The target is a carrier domain-containing protein from Acetobacteraceae: MLQLAAIPSIPHLPRLRTVLCDVLGVPHAKASLDLDLAEALACDEHDRHEVVVAMDVHYGIAVRDDEVEACETIADILRLVAAKHAQERRLYN

The starting binder is an antibody Fv with a heavy and a light chain: VH: QVQLVQSGAEVKETGESLNISCKVSGNTSTNFIISWVRQMPGNGLEWMGRIDSKDSIINYRPSFQGHVTISADKSTSTAYLQWRSLKASDTAMYYCARLLYTSGRKKSSIKFLDIWGQGTMVTVSS VL: EIVMTQSPLTLPVTPGAPASISCRSSQSLLGSNGYNSLDWYLQKPGQSPQLLIYLASNRFSGVPDRFSGSGSGTDFTLKISRVEAEDVGVYYCMQNRFGRDFGQGTRLEIK

Folding the sequences together gives this model.
């Protein structure tokens, strides 16, 4: 279980937050890492899939729909992306 | 109208370096996402990798990782594909292609290669 | 990596006849939103590839309505209702759900 303070550094974290805010319809000034996807943002399957699309488009990272469905907060998505990025770097560098 | 204009054909020898370019021209934003696609003689298309010019985020197909370098110059709206040491097996046609995508909530998951460059033929002899 | 398998690899067609090209993926391309991440491209002789169909069934701008795409999950089909001489070339399916992988291509020829 990853702690919020233990999120690995990933390239362009501020952009990732901006991309997620745009996809999820969150005002950038009000985005917080603990913002709940289901209850605060009313995210459904289509919104979660748009996260998958955005990760491919902007980060070239392949995430599964069920991995995004397991996320409860924006921070969970950031941890998921960080884990995918770290895994890709380790395997190919 | 946006166009992708690639650098001209190259005839090289094994061991030489090479840098080919793909310029995004026309009325467009300064940001672009460009893929490189290889087509070996008599063969199909192979996706090689892509770059997002906004943050220089690059991804490679694993088989191309370490063998080529993808880069971009945002100020000239140009993407590059580079070899440090060419092999005969690098003989191929190389295309660049733009990723068209939509952003925002509840979009239709659009992400496809809508505009392609004319291709750059690279011939490598030993 | 998703293996994309096209059949047939060569398709000779009489002008005016229909054509059908199959594309099969080793993994499902169906997203939780109900869309399939499968595109079709045509490479005419001596030309760059051009997009025909996106999301399995949507015609790209300017593509004639004789082209149609169908299928879901792992099995996809491109159909041309009446083949014209300008349709000669190599047709590729491409998945973009997990990375990007092209099929090996189907060469359409006029006989």
């Amino acid at each position: 279980m990853l702690q919020l303070a233990a999120i690995p550094s990933i390239p362009h974290l501020p952009r990732l937050r901006t991309v997620l805010c745009d996809v999820l319809g969150v005002p950038h000034a009000k985005a917080s890492l603990d913002l709940d996807l289901a209850e605060a943002l009313a995210c459904d399957e289509h919104d979660r899939h748009e996260v998958v699309v955005a990760m491919d488009v902007h980060y070239g990272i392949a995430v599964r729909d069920d991995e995004v469905e397991a996320c409860e907060t924006i921070a969970d998505i950031l941890r998921l992306v960080a884990a995918k990025h770290a895994q890709e770097r380790r395997l190919y560098n | 109208q946006v166009q992708l204009v690639q650098s001209g054909a190259e005839v090289k020898e094994t061991g030489e370096s090479l840098n080919i370019s793909c310029k995004v021209s026309g009325n467009t934003s300064t940001n672009f996402i460009i893929s490189w696609v290889r087509q070996m003689p008599g063969n199909g298309l192979e996706w090689m990798g892509r770059i997002d010019s906004k943050d220089s985020i690059i991804n490679y197909r694993p088989s191309f990782q370490g063998h080529v370098t993808i880069s971009a110059d945002k100020s000239t709206s140009t993407a590059y594909l580079q070899w440090r040491s060419l092999k005969a097996s690098d003989t191929a046609m190389y295309y660049c292609a733009r990723l068209l995508y939509t952003s925002g909530r509840k979009k239709s998951s659009i992400k496809f290669l809508d505009i392609w460059g004319q291709g750059t033929m690279v011939t490598v002899s030993s | 990596e998703i293996v994309m398998t096209q059949s047939p690899l060569t398709l000779p067609v009489t002008p005016g006849a229909p054509a059908s090209i199959s594309c099969r993926s080793s993994q499902s391309l169906l997203g939780s939103n109900g869309y399939n991440s499968l595109d079709w491209y045509l490479q005419k002789p001596g030309q760059s590839p051009q997009l025909l169909i996106y999301l399995a069934s949507n015609r790209f701008s300017g593509v004639p309505d004789r082209f149609s795409g169908s299928g879901s999950g792992t099995d996809f089909t491109l159909k041309i209702s009446r083949v014209e001489a300008e349709d000669v070339g190599v047709y590729y399916c491409m998945q973009n759900r997990f990375g990007r992988d092209f099929g090996q291509g189907t060469r359409l020829e006029i006989k």

The site is largely helical. Acidic residues, including Asp47, Glu50, Asp56 and Asp65, accompany a nonpolar patch at Val53 and Val57, while loops contribute His12, Arg15 and Asp44. Numbering runs sequentially along each chain and follows no antibody scheme. Binder residues are labelled heavy or light, and all others belong to the target.

All structures and binding effects described here are computed predictions, not laboratory measurements. Each variant is compared with the template, the best design up to that point.

The first variant has methionine in place of heavy Asp55 and tyrosine in place of heavy Asn59, both in CDR-H2. The aspartate forms a salt bridge with Arg15 and a backbone hydrogen bond to His12, while the asparagine bonds to the backbone of Tyr59. Predicted binding is greatly reduced. The model cannot place the variant reliably, so its contacts are unknown, but the loop may suffer from exchanging small polar groups for bulkier ones.

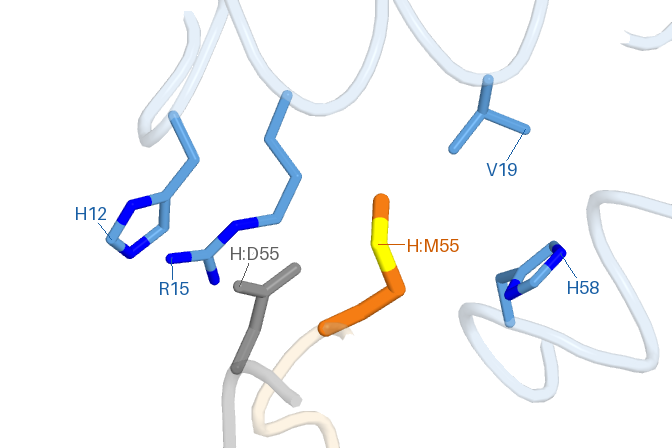
Methionine in place of heavy Asp55 near target His12 and Arg15, with the old side chain gray, the new one orange and target residues blue. In every panel, a dashed line is a polar contact in that particular model; a bond that most other predictions lack is treated as absent in the text.

The second variant puts arginine in place of both heavy Leu99 and heavy Tyr101 in CDR-H3. Both original residues rest against Val57, and the tyrosine also meets His58. The pair is predicted to diminish binding sharply, and no dependable pose emerges. Although the site is acidic overall, charged groups are probably poor partners for this nonpolar patch.

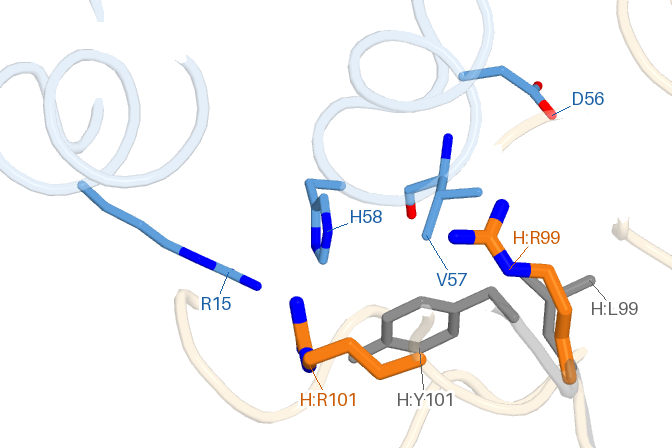
Arginines in place of heavy Leu99 and Tyr101, overlaid on the template pose near Val57 and His58.

Next come lysine in place of heavy Asp55, the partner of His12 and Arg15, and aspartate in place of light Asn33, which lies against His46 and His49. Predicted binding is much reduced, with the pose uncertain. Lysine could repel Arg15, and the new aspartate brings negative charge toward an acidic helix.

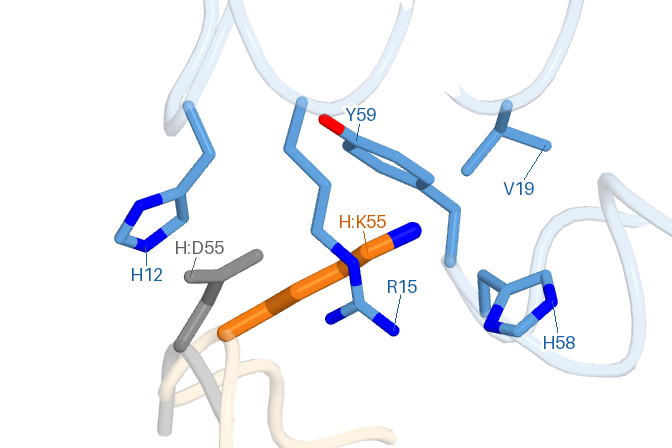
Lysine in place of heavy Asp55, overlaid on the template pose near His12 and Arg15.

Another variant has glycine in place of heavy Tyr101 and glutamate in place of heavy Ser109. The tyrosine covers Val57 and His58, and the serine hydrogen-bonds to Glu50 through both side chain and backbone. This combination is predicted to diminish binding severely. The complex is poorly defined, but glycine would leave the valine less covered, and glutamate would confront Glu50 with a like charge.

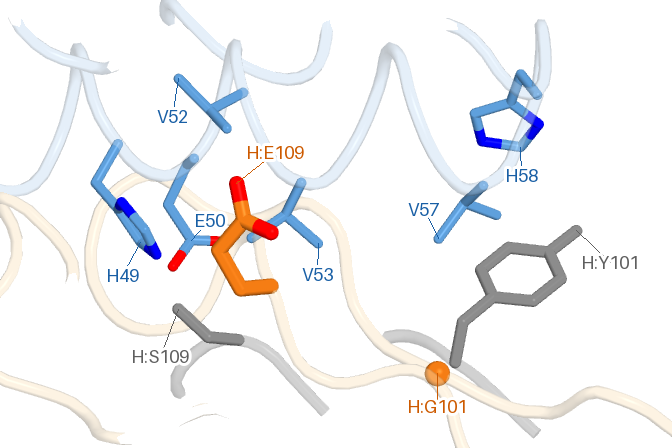
Glycine in place of heavy Tyr101 and glutamate in place of heavy Ser109, overlaid on the template pose near Glu50, Val57 and His58.

Histidine in place of heavy Asp55, beside His12 and Arg15, is now combined with aspartate in place of light Asn33, beside His46 and His49. Predicted binding is reduced, again without a reliable pose. The loss is smaller than in the lysine variant, which differs only at heavy position 55. A mostly neutral histidine is plausibly easier for Arg15 to tolerate than a full positive charge.

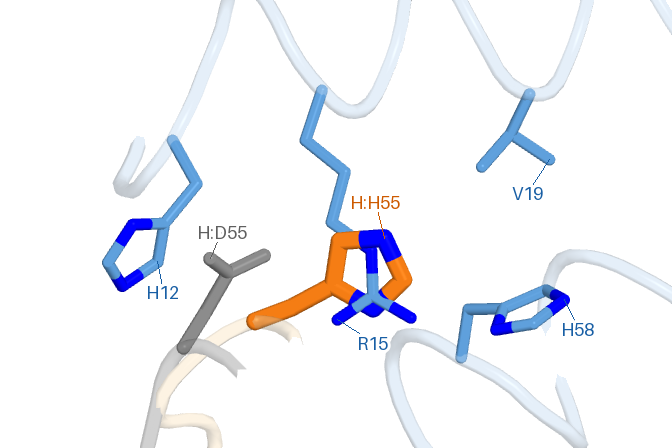
Histidine in place of heavy Asp55, overlaid on the template pose near His12 and Arg15.

The next variant carries tryptophan in place of heavy Asp55, the salt-bridge partner of Arg15, and threonine in place of heavy Ser108, which only grazes Glu50. Predicted binding is essentially unchanged, and the template is kept. The tryptophan lies against His12 and Arg15, and the threonine remains marginal. Heavy Lys54 loses contact with Arg15, as does heavy Ile57 with His12. The broad ring may compensate for the lost interactions, which suggests that an acid is not essential here.

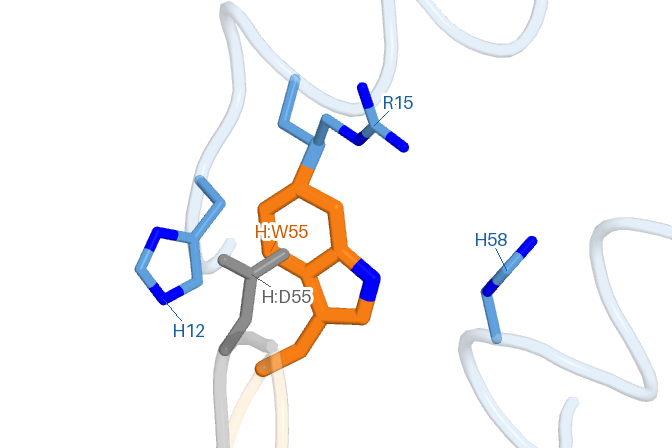
Tryptophan in place of heavy Asp55, with His12, Arg15 and His58.

Phenylalanine in place of heavy Leu99, which touches Val57, is paired with alanine in place of heavy Ser109, which bonds to Glu50. The variant is predicted to diminish binding, and its placement is doubtful. Alanine lacks the hydrogen-bonding hydroxyl, and a rigid ring may fit less well than leucine. Either could account for the loss.

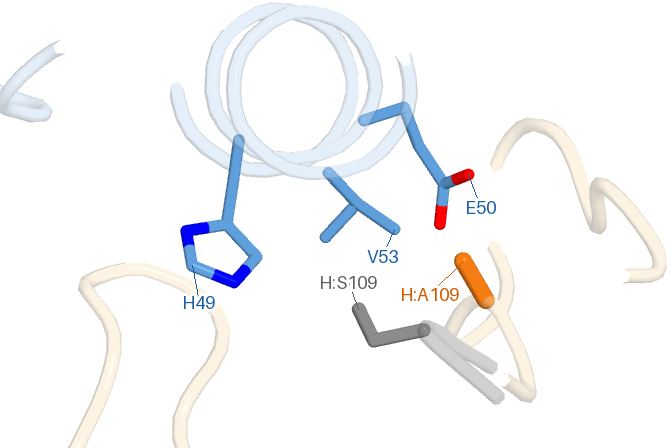
Alanine in place of heavy Ser109, with His49, Glu50 and Val53.

Three substitutions follow together: glutamate in place of heavy Asp55, asparagine in place of heavy Lys106 and glycine in place of light Ser32. The aspartate engages His12 and Arg15, the lysine pairs with Asp44 and Asp47, and the serine hydrogen-bonds to Asp65. Predicted binding is improved, and all three enter the template.

The glutamate hydrogen-bonds to His12 and lies along Arg15, while the asparagine makes no lasting contact. The glycine bonds through its backbone to His49 and Asp65, and heavy Tyr101 now also reaches Val53. Removing the serine side chain may let CDR-L1 approach more closely, although no single substitution can be credited.

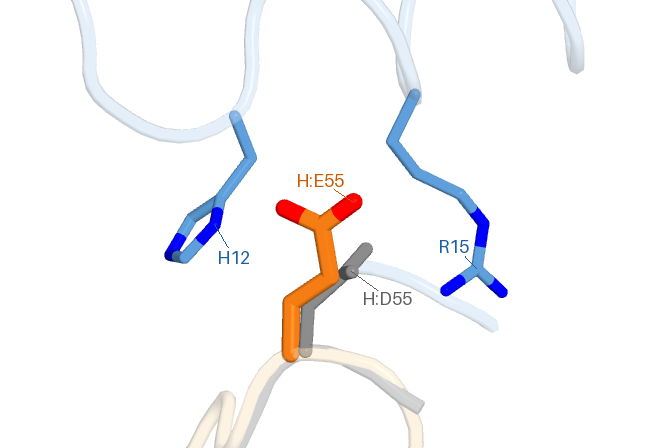
Glutamate in place of heavy Asp55, with His12 and Arg15.

The new template receives aspartate in place of heavy Ile33, serine in place of heavy Tyr101 and histidine in place of light Gly32. The isoleucine and tyrosine both contact Val57, the tyrosine also meets Val53 and His58, and the glycine bonds to His49 and Asp65. Predicted binding is greatly reduced. No trustworthy pose is found, but the heavy substitutions would strip nonpolar cover from the valines, and histidine may crowd the light loop.

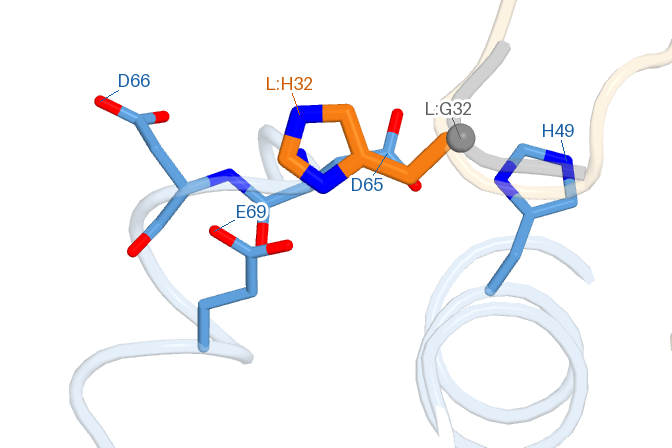
Histidine in place of light Gly32, overlaid on the template pose near His49 and Asp65.

The following variant has glutamine in place of heavy Asp52, which forms a salt bridge with Arg15, and lysine in place of light Tyr35, which has no persistent contact. The pair is predicted to boost binding and is carried forward.

The glutamine gives up the salt bridge and hydrogen-bonds to the backbone of His58, while the lysine makes no stable contact. Light Phe98 gains contact with Val63, and heavy Lys111 loses its close fit against Asp56 but keeps the salt bridge. The longer amide may suit the exposed backbone, and the added positive charge may attract the acidic site from a distance.

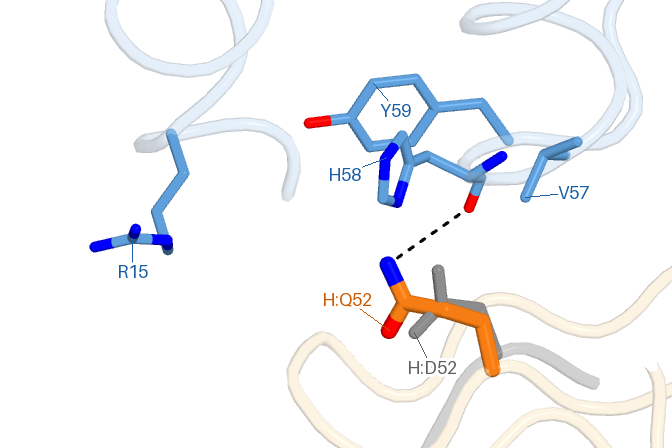
Glutamine in place of heavy Asp52, with Arg15, Val57, His58 and Tyr59.

Next are tyrosine in place of heavy Ser109, leucine in place of heavy Lys111 and threonine in place of light Asn33. In this template the serine and asparagine both bond to Glu50, and the lysine crosses Val53 and Val57 to pair with Asp56. Predicted binding is sharply reduced, leaving the pose unresolved. Leucine could cover the valines but cannot form the salt bridge, and tyrosine may be too large for the serine's space.

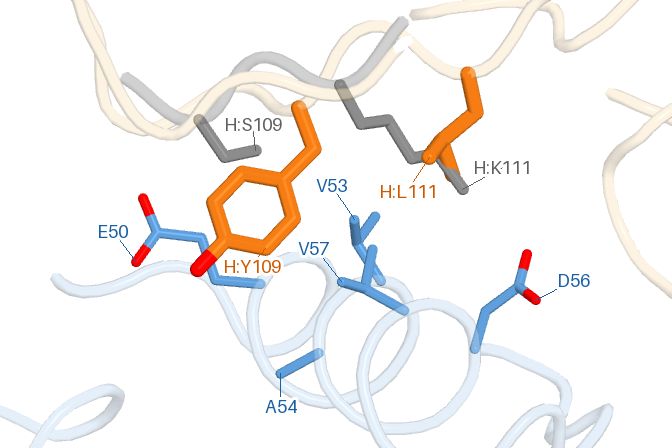
Tyrosine in place of heavy Ser109 and leucine in place of heavy Lys111, with Glu50, Val53, Asp56 and Val57.

Another variant has asparagine in place of heavy Arg105 and isoleucine in place of light Arg97. The heavy arginine pairs with Asp47 and bonds to the backbone of Leu24, Leu41 and Ala42, while the light arginine pairs with Asp65. The substitutions are predicted to diminish binding greatly, and the model finds no convincing arrangement. Loss of positive charge at separate acidic spots is a likely cause.

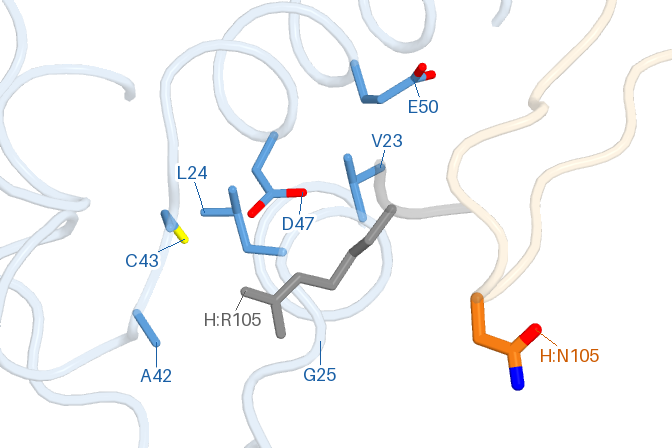
Asparagine in place of heavy Arg105, overlaid on the template pose near Leu24, Ala42 and Asp47.

The same partners of Asp47 and Asp65 are exchanged again, with isoleucine in place of heavy Arg105 and leucine in place of light Arg97. Here too predicted binding is much reduced and the pose uncertain. Nonpolar side chains cannot reproduce the salt bridges, though neither variant reveals which arginine matters more.

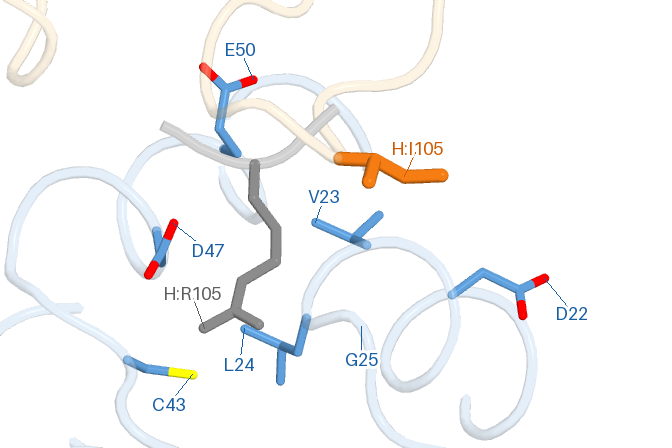
Isoleucine in place of heavy Arg105, overlaid on the template pose near Leu24 and Asp47.

Arginine in place of heavy Lys111 now accompanies tyrosine in place of heavy Phe112. The lysine contacts Val53, Val57 and Asp56, whereas the phenylalanine has no regular target partner. Predicted binding is improved, and this variant becomes the template.

The arginine retains the valine contacts and the salt bridge, and the tyrosine likewise has no regular partner. Heavy Lys107 takes over the salt bridge to Asp47 from heavy Arg105, while heavy Lys54 and heavy Glu55 lie less closely against Arg15. The contacts do not clearly explain the gain, although a small rearrangement of CDR-H3 may contribute.

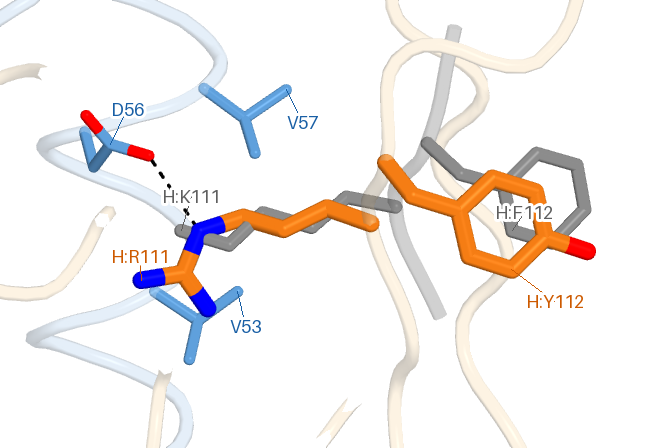
Arginine in place of heavy Lys111 and tyrosine in place of heavy Phe112, with Val53, Asp56 and Val57.

The next variant has methionine in place of heavy Arg111, which spans the valines and Asp56, and tyrosine in place of light Asn33, which again lies against His46 and His49. It is predicted to diminish binding severely and cannot be positioned with confidence. Methionine, like leucine earlier, offers nonpolar surface without charge. Both variants also alter light Asn33, however, so the lost salt bridge is only one possible cause.

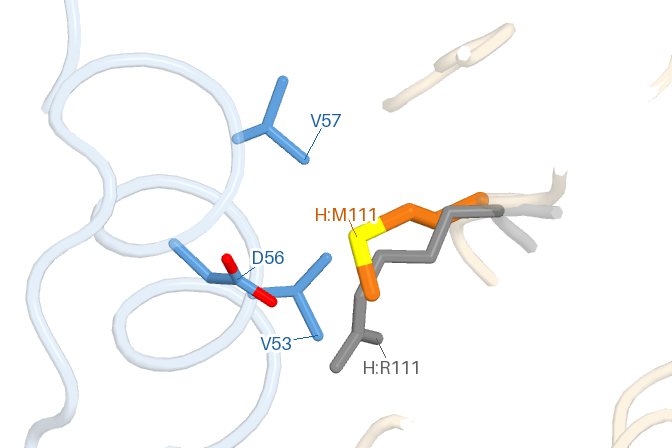
Methionine in place of heavy Arg111, with Val53, Asp56 and Val57.

Glycine in place of heavy Glu55 is combined with glutamate in place of heavy Ser109 and proline in place of heavy Arg111. In the current template, heavy Glu55 touches Pro14 and forms a salt bridge with Arg15, the serine bonds to Glu50, and the arginine pairs with Asp56. Predicted binding is greatly reduced, with no settled pose. The variant removes charge pairs, probably repels Glu50 and may distort CDR-H3 through the proline.

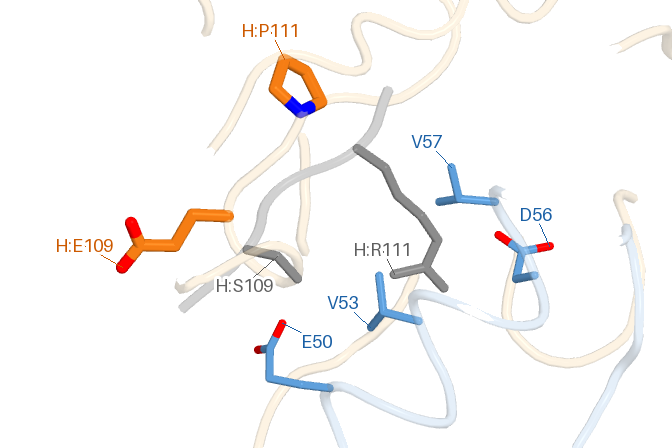
Glutamate in place of heavy Ser109 and proline in place of heavy Arg111, overlaid on the template pose near Glu50, Asp56 and Val57.

A further variant has tyrosine in place of heavy Leu99, aspartate in place of heavy Tyr101 and valine in place of light Asn96. The original heavy residues cover Val57, with heavy Tyr101 extending to Val53, and the asparagine just brushes Asp56. Predicted binding is much reduced, and the new contacts cannot be assigned. Burying a carboxylate against valines would be costly, and a ring may again fit poorly at heavy position 99.

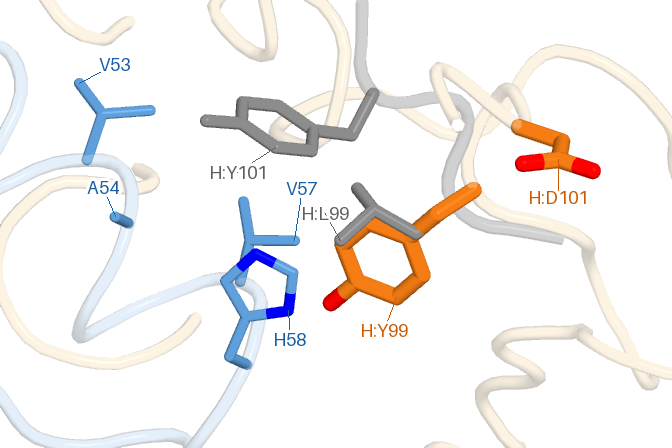
Tyrosine in place of heavy Leu99 and aspartate in place of heavy Tyr101, overlaid on the template pose near Val53 and Val57.

Lysine in place of light Gly32 is paired with histidine in place of light Arg100. The glycine backbone bonds to Asp65, and the arginine forms a salt bridge with Asp56. The pair is predicted to diminish binding sharply, without a credible pose. Lysine may be too bulky for a loop that approaches through its backbone, and the shorter, mostly neutral histidine is unlikely to preserve the salt bridge.

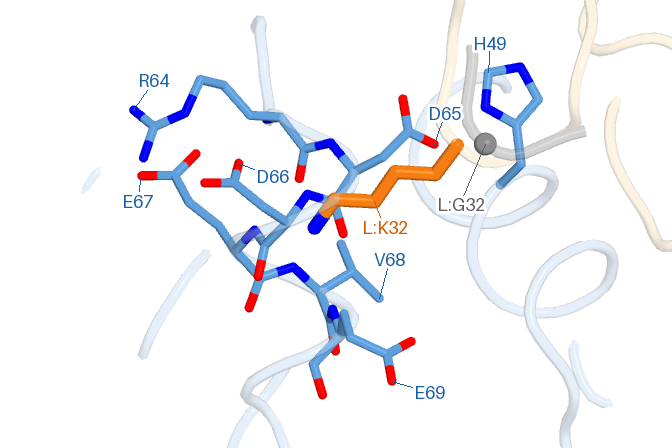
Lysine in place of light Gly32, overlaid on the template pose near His49, Arg64 and Asp65.

The best design overall is the template that gained heavy Arg111 and heavy Tyr112. It also carries heavy Gln52, heavy Glu55, heavy Asn106, light Gly32 and light Lys35. Its interface is modelled with confidence, and its predicted binding is greatly improved over the start.

Its sequence is: VH: QVQLVQSGAEVKETGESLNISCKVSGNTSTNFIISWVRQMPGNGLEWMGRIQSKESIINYRPSFQGHVTISADKSTSTAYLQWRSLKASDTAMYYCARLLYTSGRNKSSIRYLDIWGQGTMVTVSS VL: EIVMTQSPLTLPVTPGAPASISCRSSQSLLGGNGKNSLDWYLQKPGQSPQLLIYLASNRFSGVPDRFSGSGSGTDFTLKISRVEAEDVGVYYCMQNRFGRDFGQGTRLEIK

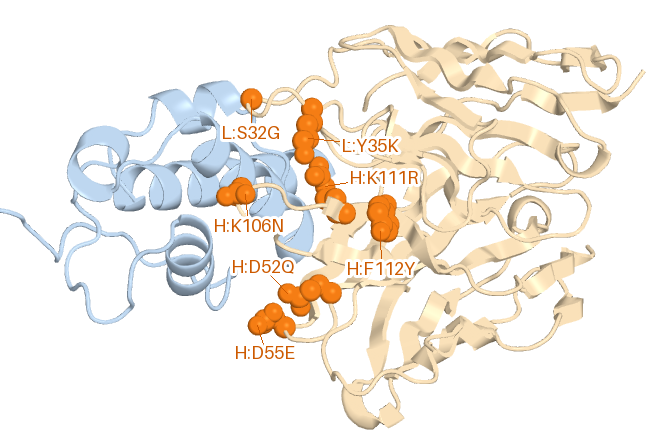
The whole final complex, with the target pale blue, the binder pale orange and side chains that differ from the start as orange spheres.

The predictions favor a binder that covers Val53 and Val57 with largely nonpolar side chains and meets the surrounding acids with positive charge. Heavy Ile33, heavy Leu99 and heavy Tyr101 provide the cover. Heavy Arg111 both touches the valines and pairs with Asp56, joined there by light Arg100. Light Arg97 pairs with Asp65, and heavy Lys107 with Asp44 and Asp47.

Elsewhere, the predictions favor small residues where the chains approach closely: heavy Ser109 at Glu50, light Gly32 at Asp65 and light Asn33 beside His46 and His49. Heavy Arg50, heavy Gln52 and heavy Asn59 supply hydrogen bonds to the target backbone from Asp56 to Tyr59. Opposite Arg15, heavy position 55 suits glutamate and tolerates tryptophan.

They disfavor charged or very small replacements over the valines, an acid facing Glu50, lysine at heavy position 55 and loss of the positive charges facing Asp56 and Asp65. Because substitutions are made in groups, these preferences are firmer as a pattern than for any single position.